# A minibinder against a DUF3846 strand edge

An arginine, with its long, positively charged side chain, stands out from a strand of the target, a DUF3846 domain-containing protein. Nearby lie aromatic and aliphatic side chains and exposed backbone.

Target sequence: MAALEYVTLTGRIGALVVDYVDADTHPDEQIVSGFCDIFPRRPAGEILWADVTPRRGLALAPFRTRFDVSLGGELVTIVGGPVEILACNDALPIDELIYDLVFSQVRYDKRDQYIAPFAIRTLDTTGTIDLADPTLERLKPLANLKPLPTK

Starting binder: PSPVERALEVVRRSDFEIVGREGGRKLVEPRVTVEFLRRDHAEVLAAVVEEMRRLILDELEVVINYFEVDVERLPGDRVRLTIRPPNRLAN

Backbone model:
């Protein structure tokens, strides 16, 4: 019997800012902030009928995460917890589950910084995906995704 | 009012009692139940999920990347949807 599986996303802001390495700034002297908005690449209004017992209908939703200065710029939920997302496996009636990642309001090394959007695949993934891993397959993002609105 | 507008009114009236850490309120499983013609299914669900995300996910200590959905077929080519956060909130 299959079960729902999840993956933890990680990634330090300094490693995600592609064309810069902060050579001599102490971490406790940096102001770091920014959002990563995570969008499941699925049709709006879709119900995924998971093959678990009892059978479960799932409606995926996008959500906001942030970089936390007190954790060296690591990716966390808005309240500072680990970022967990549903992973694609045999429990789901789909061949893949892709997430589009959109970054906004990124500040690192006392400057506004840019992190290009990209997408990731979660098929048969357990444990952790480090968004800054240079071997991570970065997929082409959906065009024109906008950051989630700020409260 | 449209089916979407009626469903959103139900969502906005719902009493989402969420106990934070040590709360003043009991945790009542937040859920929304809406009924509509089956042909409006995807449009209504998309709107309800977005509104619940706006109202609930930004206030919870645990990230919720999906809602649980139950579908019941009703007479007259209608459906009843019940939408809830997953039990993972208890962990």
């Amino acid at each position: 019997m299959a079960a729902l599986e999840y993956v933890t996303l990680t990634g330090r802001i300094g490693a995600l800012v592609v064309d810069y390495v902060d050579a001599d700034t102490h971490p406790d002297e940096q102001i770091v902030s920014g959002f990563c908005d995570i969008f499941p690449r699925r049709p709006a209004g879709e119900i995924l009928w998971a093959d678990v017992t009892p059978r479960r209908g799932l409606a995926l939703a996008p959500f906001r995460t942030r970089f936390d200065v007190s954790l060296g710029g690591e990716l966390v939920t808005i309240v500072g917890g680990p970022v967990e997302i549903l992973a694609c496996n045999d429990a789901l009636p789909i061949d893949e589950l892709i997430y589009d990642l959109v970054f906004s309001q990124v500040r690192y090394d006392k400057r506004d910084q840019y992190i290009a959007p990209f997408a990731i695949r979660t098929l048969d993934t357990t444990g952790t995906i480090d968004l800054a891993d240079p071997t991570l397959e970065r997929l082409k993002p959906l065009a024109n995704l906008k950051p989630l609105p700020t409260k | 009012p449209s089916p979407v507008e009626r469903a959103l009114e139900v969502v906005r009236r719902s009493d989402f009692e969420i106990v934070g850490r040590e709360g003043g309120r009991k945790l009542v499983e937040p859920r929304v139940t809406v009924e509509f013609l089956r042909r409006d299914h995807a449009e209504v669900l998309a709107a309800v999920v977005e509104e619940m995300r706006r109202l609930i996910l930004d206030e919870l200590e645990v990230v919720i990347n999906y809602f649980e959905v139950d579908v019941e077929r009703l007479p007259g080519d209608r459906v009843r949807l019940t939408i809830r956060p997953p039990n993972r909130l208890a962990n």

All structures and binding effects here are inferred by computation, not observed. Each variant is made from the incumbent, the best design so far, and compared with it. Substitutions are always in the binder.

## The second helix and fourth strand

Problem. A variant changes R to A at position 53, R to K at 54, Y to F at 66 and V to L at 69. R53 lies against target P62 and L148, and Y66 hydrogen-bonds to target Y6 and R56. What happens?

Solution. Computed binding goes down sharply. A53 hardly reaches the target, while F66 keeps its packing but lacks the hydrogen-bonding hydroxyl. The shortened side chain at 53 is one suspect.

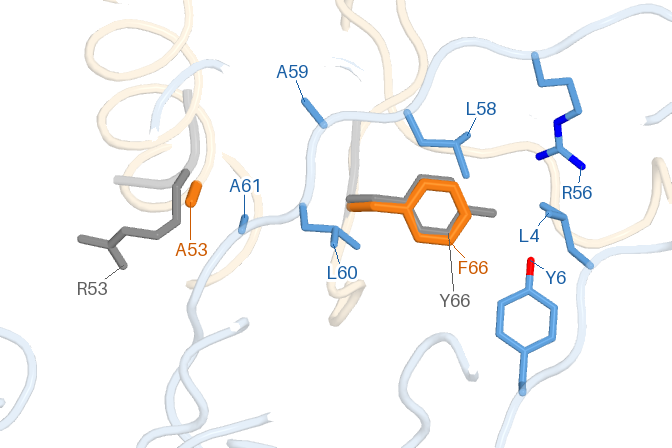
Y to F at 66 and R to A at 53 near target Y6, R56 and A61, with old side chains gray, new ones orange and target residues blue. Dashes in these pictures mark polar contacts in a single prediction; the description keeps to bonds found in a majority of the models.

Problem. L45 rests on target G45 and I47. What follows from L to M at position 45, A to L at 42, D to A at 58 and R to H at 88?

Solution. Predicted affinity falls. M45 keeps the same partners and the others remain peripheral, so the contacts leave this unexplained.

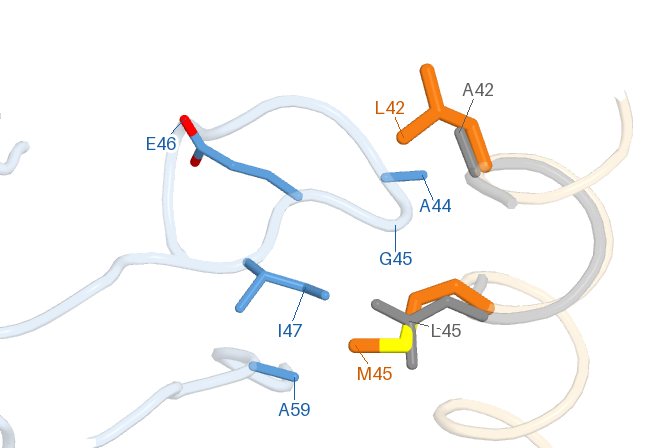
L to M at 45 and A to L at 42, beside target G45 and I47.

Problem. F67 pairs backbones with target A59, and E68 forms a salt bridge with target R56. What about F to L at position 67, E to K at 68, L to A at 45 and L to I at 60?

Solution. Computed binding goes down steeply, and no reliable complex emerges. Lysine may repel target R56, and alanine may underfill the helix contact.

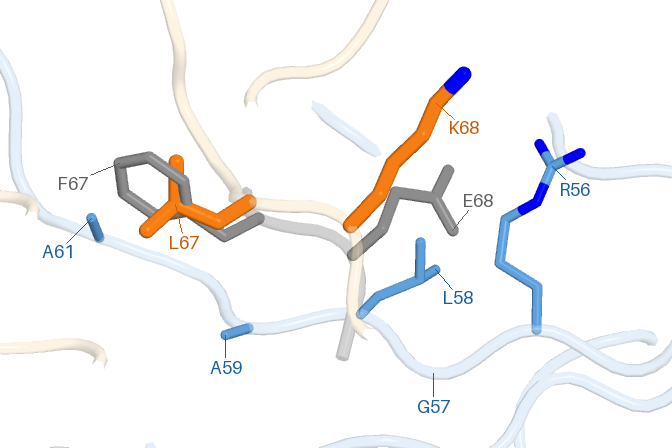
F to L at 67 and E to K at 68, near target R56 and A59.

Problem. A46 sits against target A44. How does A to Q at position 46 fare with L to Y at 60, F to Y at 67 and E to Q at 68?

Solution. Predicted affinity falls a long way. The binder shifts, Y66 loses its hydrogen bonds, and neutral Q68 only hydrogen-bonds and packs with target R56, probably a weaker attraction.

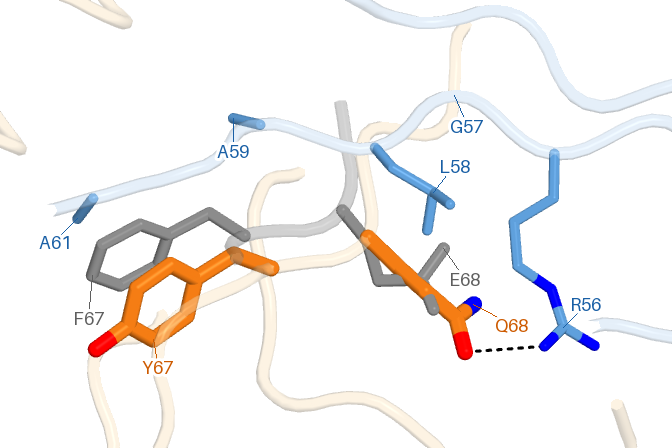
F to Y at 67 and E to Q at 68, near target R56 and A61.

Problem. Take L to F at position 45, facing target I47, and E to F at 68, facing target R56. What do these rings do?

Solution. Computed binding goes far down, with no dependable placement. Crowding at 45 or the missing charge at 68 could be responsible.

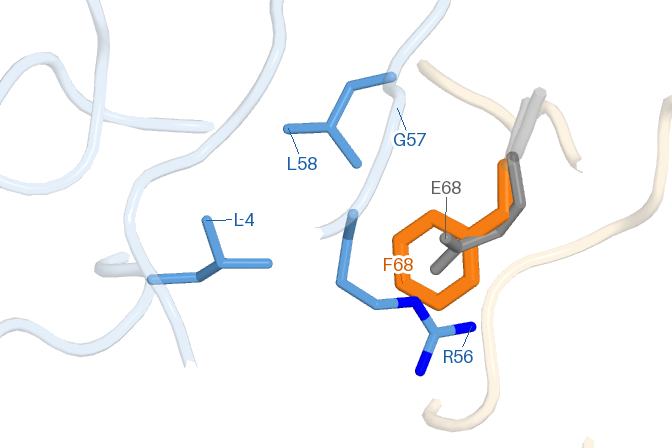
E to F at 68, beside target R56 and L58.

Problem. Y66 packs against target Y6, L58, L60 and L86, while D58 grazes target K151. What comes of Y to H at position 66 and D to E at 58?

Solution. Predicted affinity rises, and both substitutions carry forward. H66 packs on target Y6 and L60. The binder shifts, bringing A42 onto target G45, L57 onto target I78, and R53 into a hydrogen bond with target P62's backbone. The smaller ring may let the helix settle.

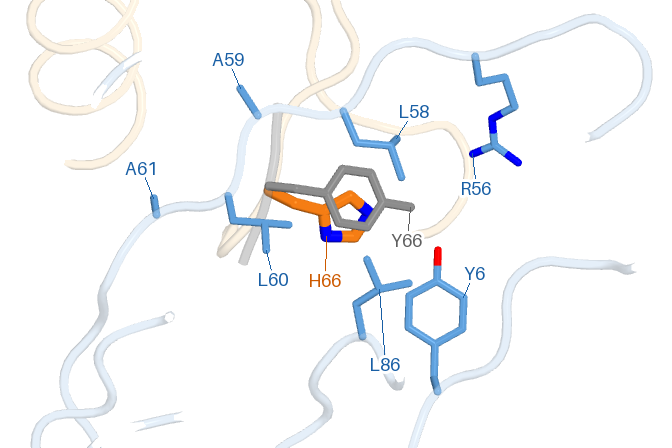
Y to H at 66, among target Y6, L58 and L60.

Problem. V49 brushes target A59 and A61, and F67 pairs with the former. What is the effect of V to A at position 49 and F to L at 67?

Solution. There is a large fall in predicted affinity. L67 still pairs, but A42 and L57 lose their packing, and N65 its backbone bond to target A61. Smaller side chains may support the helix and strand less well.

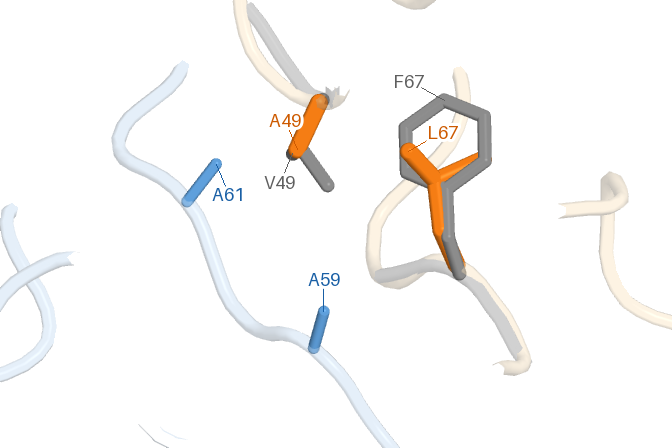
F to L at 67 and V to A at 49, by target A59 and A61.

Problem. F to L at position 67 now accompanies H to P at 41, A to S at 42 and N to V at 91. H41 and A42 border target G45. What results?

Solution. Computed binding goes down. S42 and L67 keep their contacts, while P41 and V91 make no lasting ones. Proline may disturb the helix.

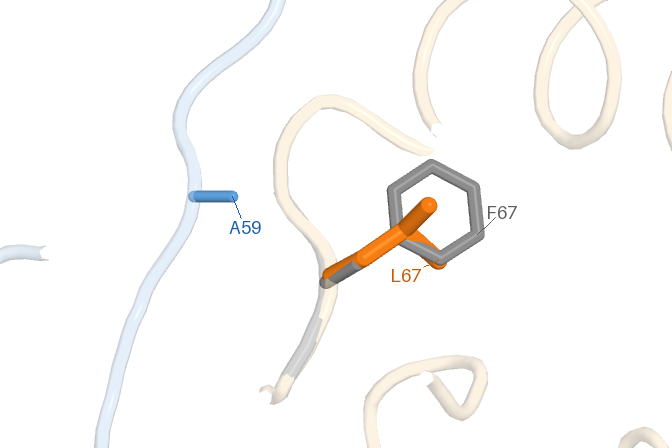
F to L at 67, beside target A59.

Problem. R53 bonds to target P62's backbone. What happens with R to W at position 53, A to I at 46, E to K at 58 and N to E at 91?

Solution. Predicted affinity falls heavily. W53 packs on target F63, which seems a poor exchange for the hydrogen bond, and K58 no longer touches the like-charged target K151.

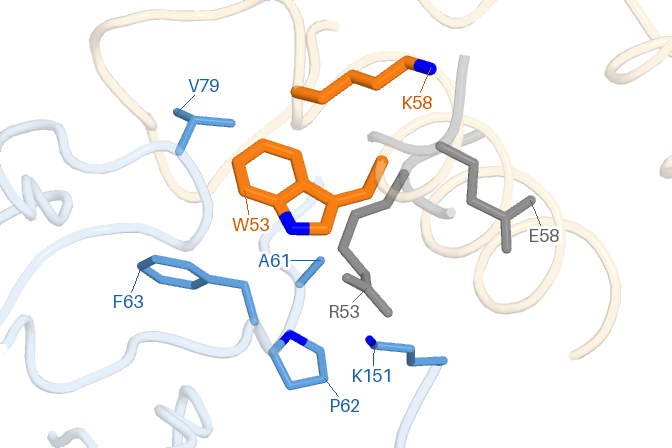
R to W at 53 and E to K at 58, near target P62, F63 and K151.

Problem. L57 covers target I78, and E68 bridges to target R56. What follows from L to A at position 57 and E to S at 68?

Solution. Down goes computed binding. A57 loses contact and S68 offers only a hydrogen bond, so either lost packing or lost charge may contribute.

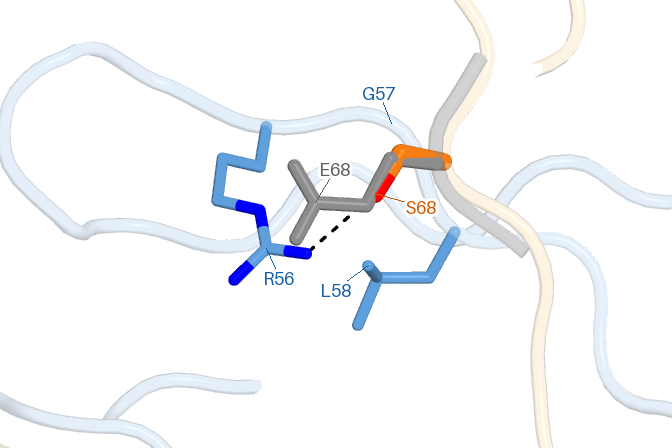
E to S at 68, next to target R56.

## The interface rim and its loops

Problem. H41 skims target G45, and V71 leans on target W49. How do H to L at position 41, E to G at 61, V to A at 71 and G to D at 76 fare?

Solution. Computed binding goes up, making this the incumbent. L41 lightly touches target I47, a plausible hydrophobic match, and A71 grazes target I47 and W49. These faint contacts do not settle the cause.

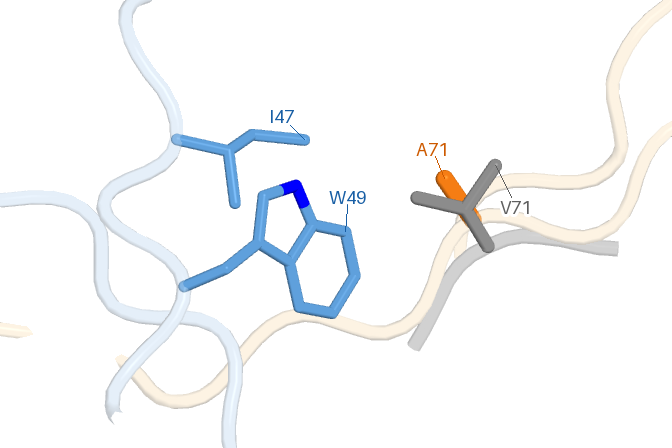
V to A at 71, near target I47 and W49.

Problem. R53 and E68 engage target P62 and R56. What about R to H at position 53, I to L at 64, E to H at 68 and L to F at 81?

Solution. Predicted affinity falls greatly, and the binder's position becomes uncertain. Histidine likely reproduces neither arginine's reach nor glutamate's charge.

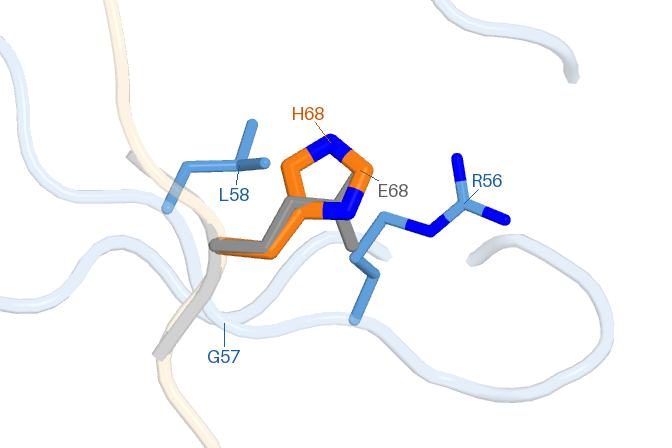
E to H at 68, by target R56.

Problem. R25 and R88 now form salt bridges with target E84. What results from R to P at position 25, F to E at 67, E to P at 68 and R to W at 88?

Solution. Computed binding goes down drastically. The binder docks differently, with E67 bonding to target Y6, P68 against the target's leucines, and those bridges gone. Proline probably disrupts the pairing strand.

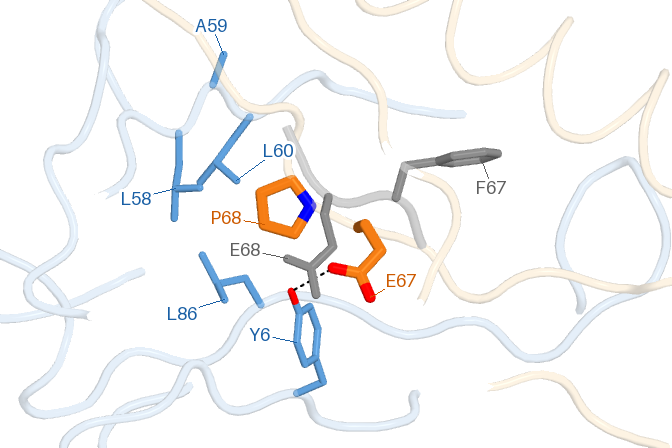
E to P at 68 and F to E at 67 near target Y6 and L58, with the old binder overlaid on the new pose.

Problem. R88 also packs on target Y6. What comes of R to F at position 88, A to M at 42 and F to D at 67?

Solution. Predicted affinity falls. F88 keeps the packing without the salt bridge, and although D67 still pairs, N65 loses its bond to target A61. Either loss could matter.

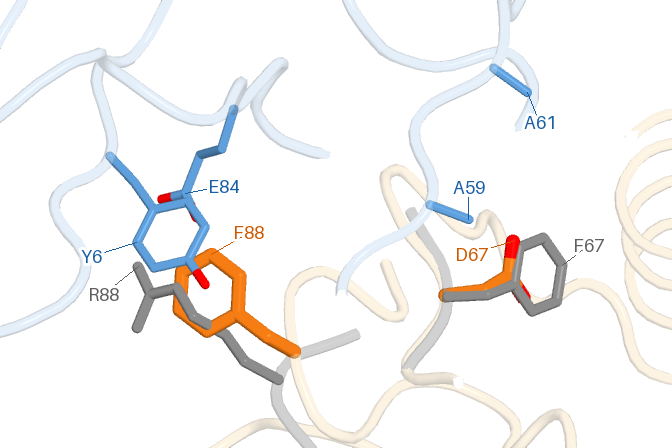
F to D at 67 and R to F at 88, near target Y6, A59 and E84.

## The binder's outer surface and contact face

Problem. P30, R38 and R39 have no lasting target contact. What is the effect of P to Q at position 30, R to E at 38 and R to E at 39?

Solution. Predicted affinity rises, and all three carry forward. They remain off the interface, but A71 settles on target W49 and N91 engages target G81 and P82. The effect is presumably indirect, through fold or overall charge.

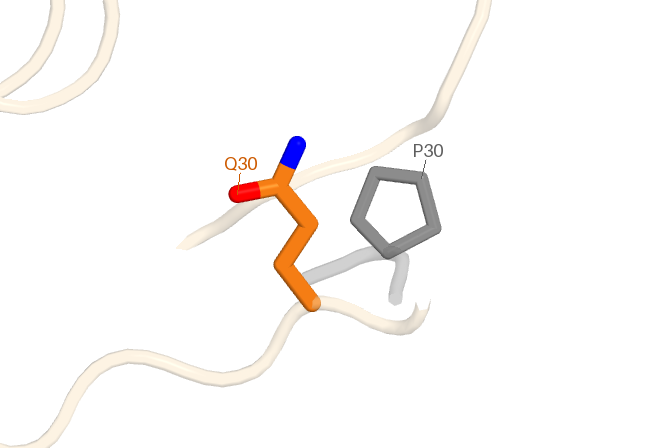
P to Q at 30, with no target residue near enough to draw.

Problem. R54 brushes target K151, H66 bonds to target Y6, and E68 bridges to target R56. What about R to F at position 54, H to I at 66 and E to Y at 68?

Solution. Computed binding holds about level, and the incumbent stays. F54 packs on target K151, I66 on target L58, L60 and L86, and Y68 on target R56 and L58. This packing may offset the lost polar bonds.

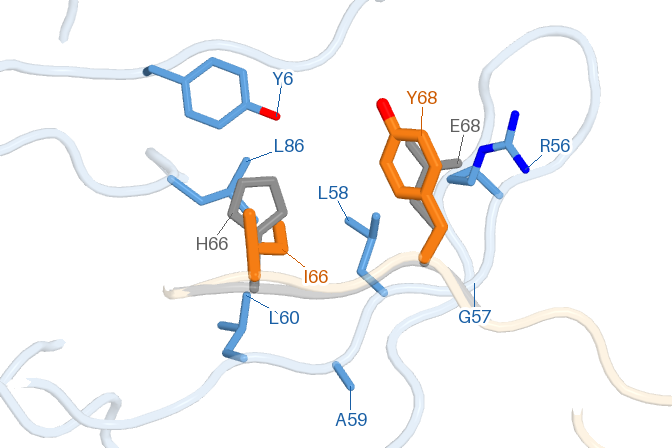
H to I at 66 and E to Y at 68, near target Y6, R56 and L58.

Problem. V63 touches target T77, and R53 bonds to target P62. What follows from A to P at position 46, R to Y at 53, V to E at 63 and R to P at 88?

Solution. Predicted affinity falls markedly. Y53 trades the hydrogen bond for packing on target F63, and P88 loses contact. Proline at 46 may also strain the helix.

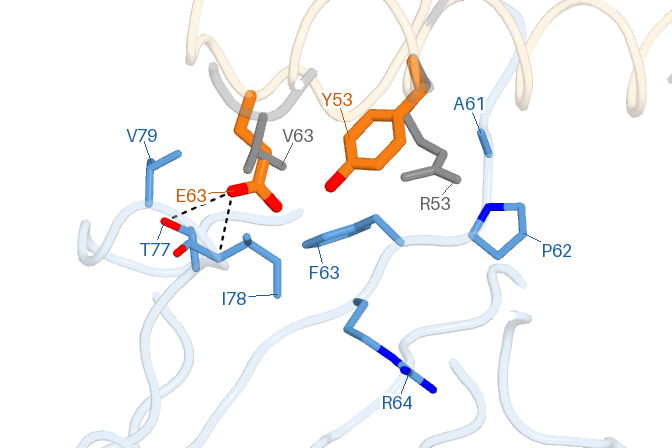
V to E at 63 and R to Y at 53, near target P62, F63 and T77.

## What this target wants

The best design has Q30, E38, E39, L41, E58, G61, H66, A71 and D76, and its predicted affinity is far above the start's.

Final binder: PSPVERALEVVRRSDFEIVGREGGRKLVEQRVTVEFLEEDLAEVLAAVVEEMRRLILEELGVVINHFEVDAERLPDDRVRLTIRPPNRLAN

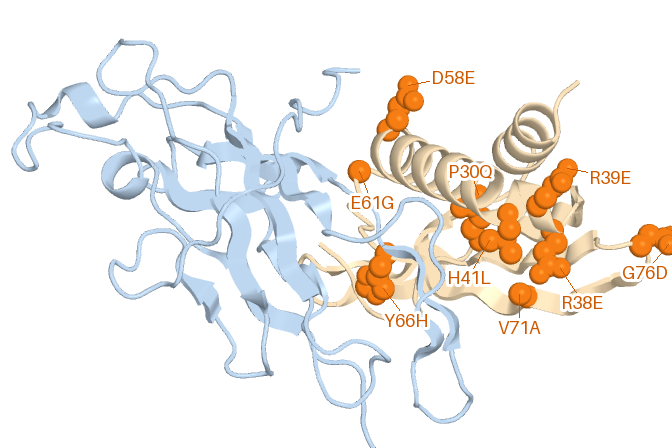
The final complex, target pale blue and binder pale orange, with substituted side chains as orange spheres.

The predictions favor a binder strand whose N65, F67 and V69 pair backbones with target A61, A59 and G57. They favor histidine at 66 against target Y6 and L60, and glutamate at 68 opposite target R56, though isoleucine and tyrosine there break even alongside F54. On the helix, they favor aliphatic L41, L45, V49 and L57, with arginine at 53 reaching target P62's backbone. Binder R25 and R88 complement target E84.

Substitutions came in groups, so individual credit is uncertain. Still, the predictions argue against replacing binder R53, F67 or R88, resizing L45, putting lysine opposite target R56, or adding proline to the contacting helix or strand.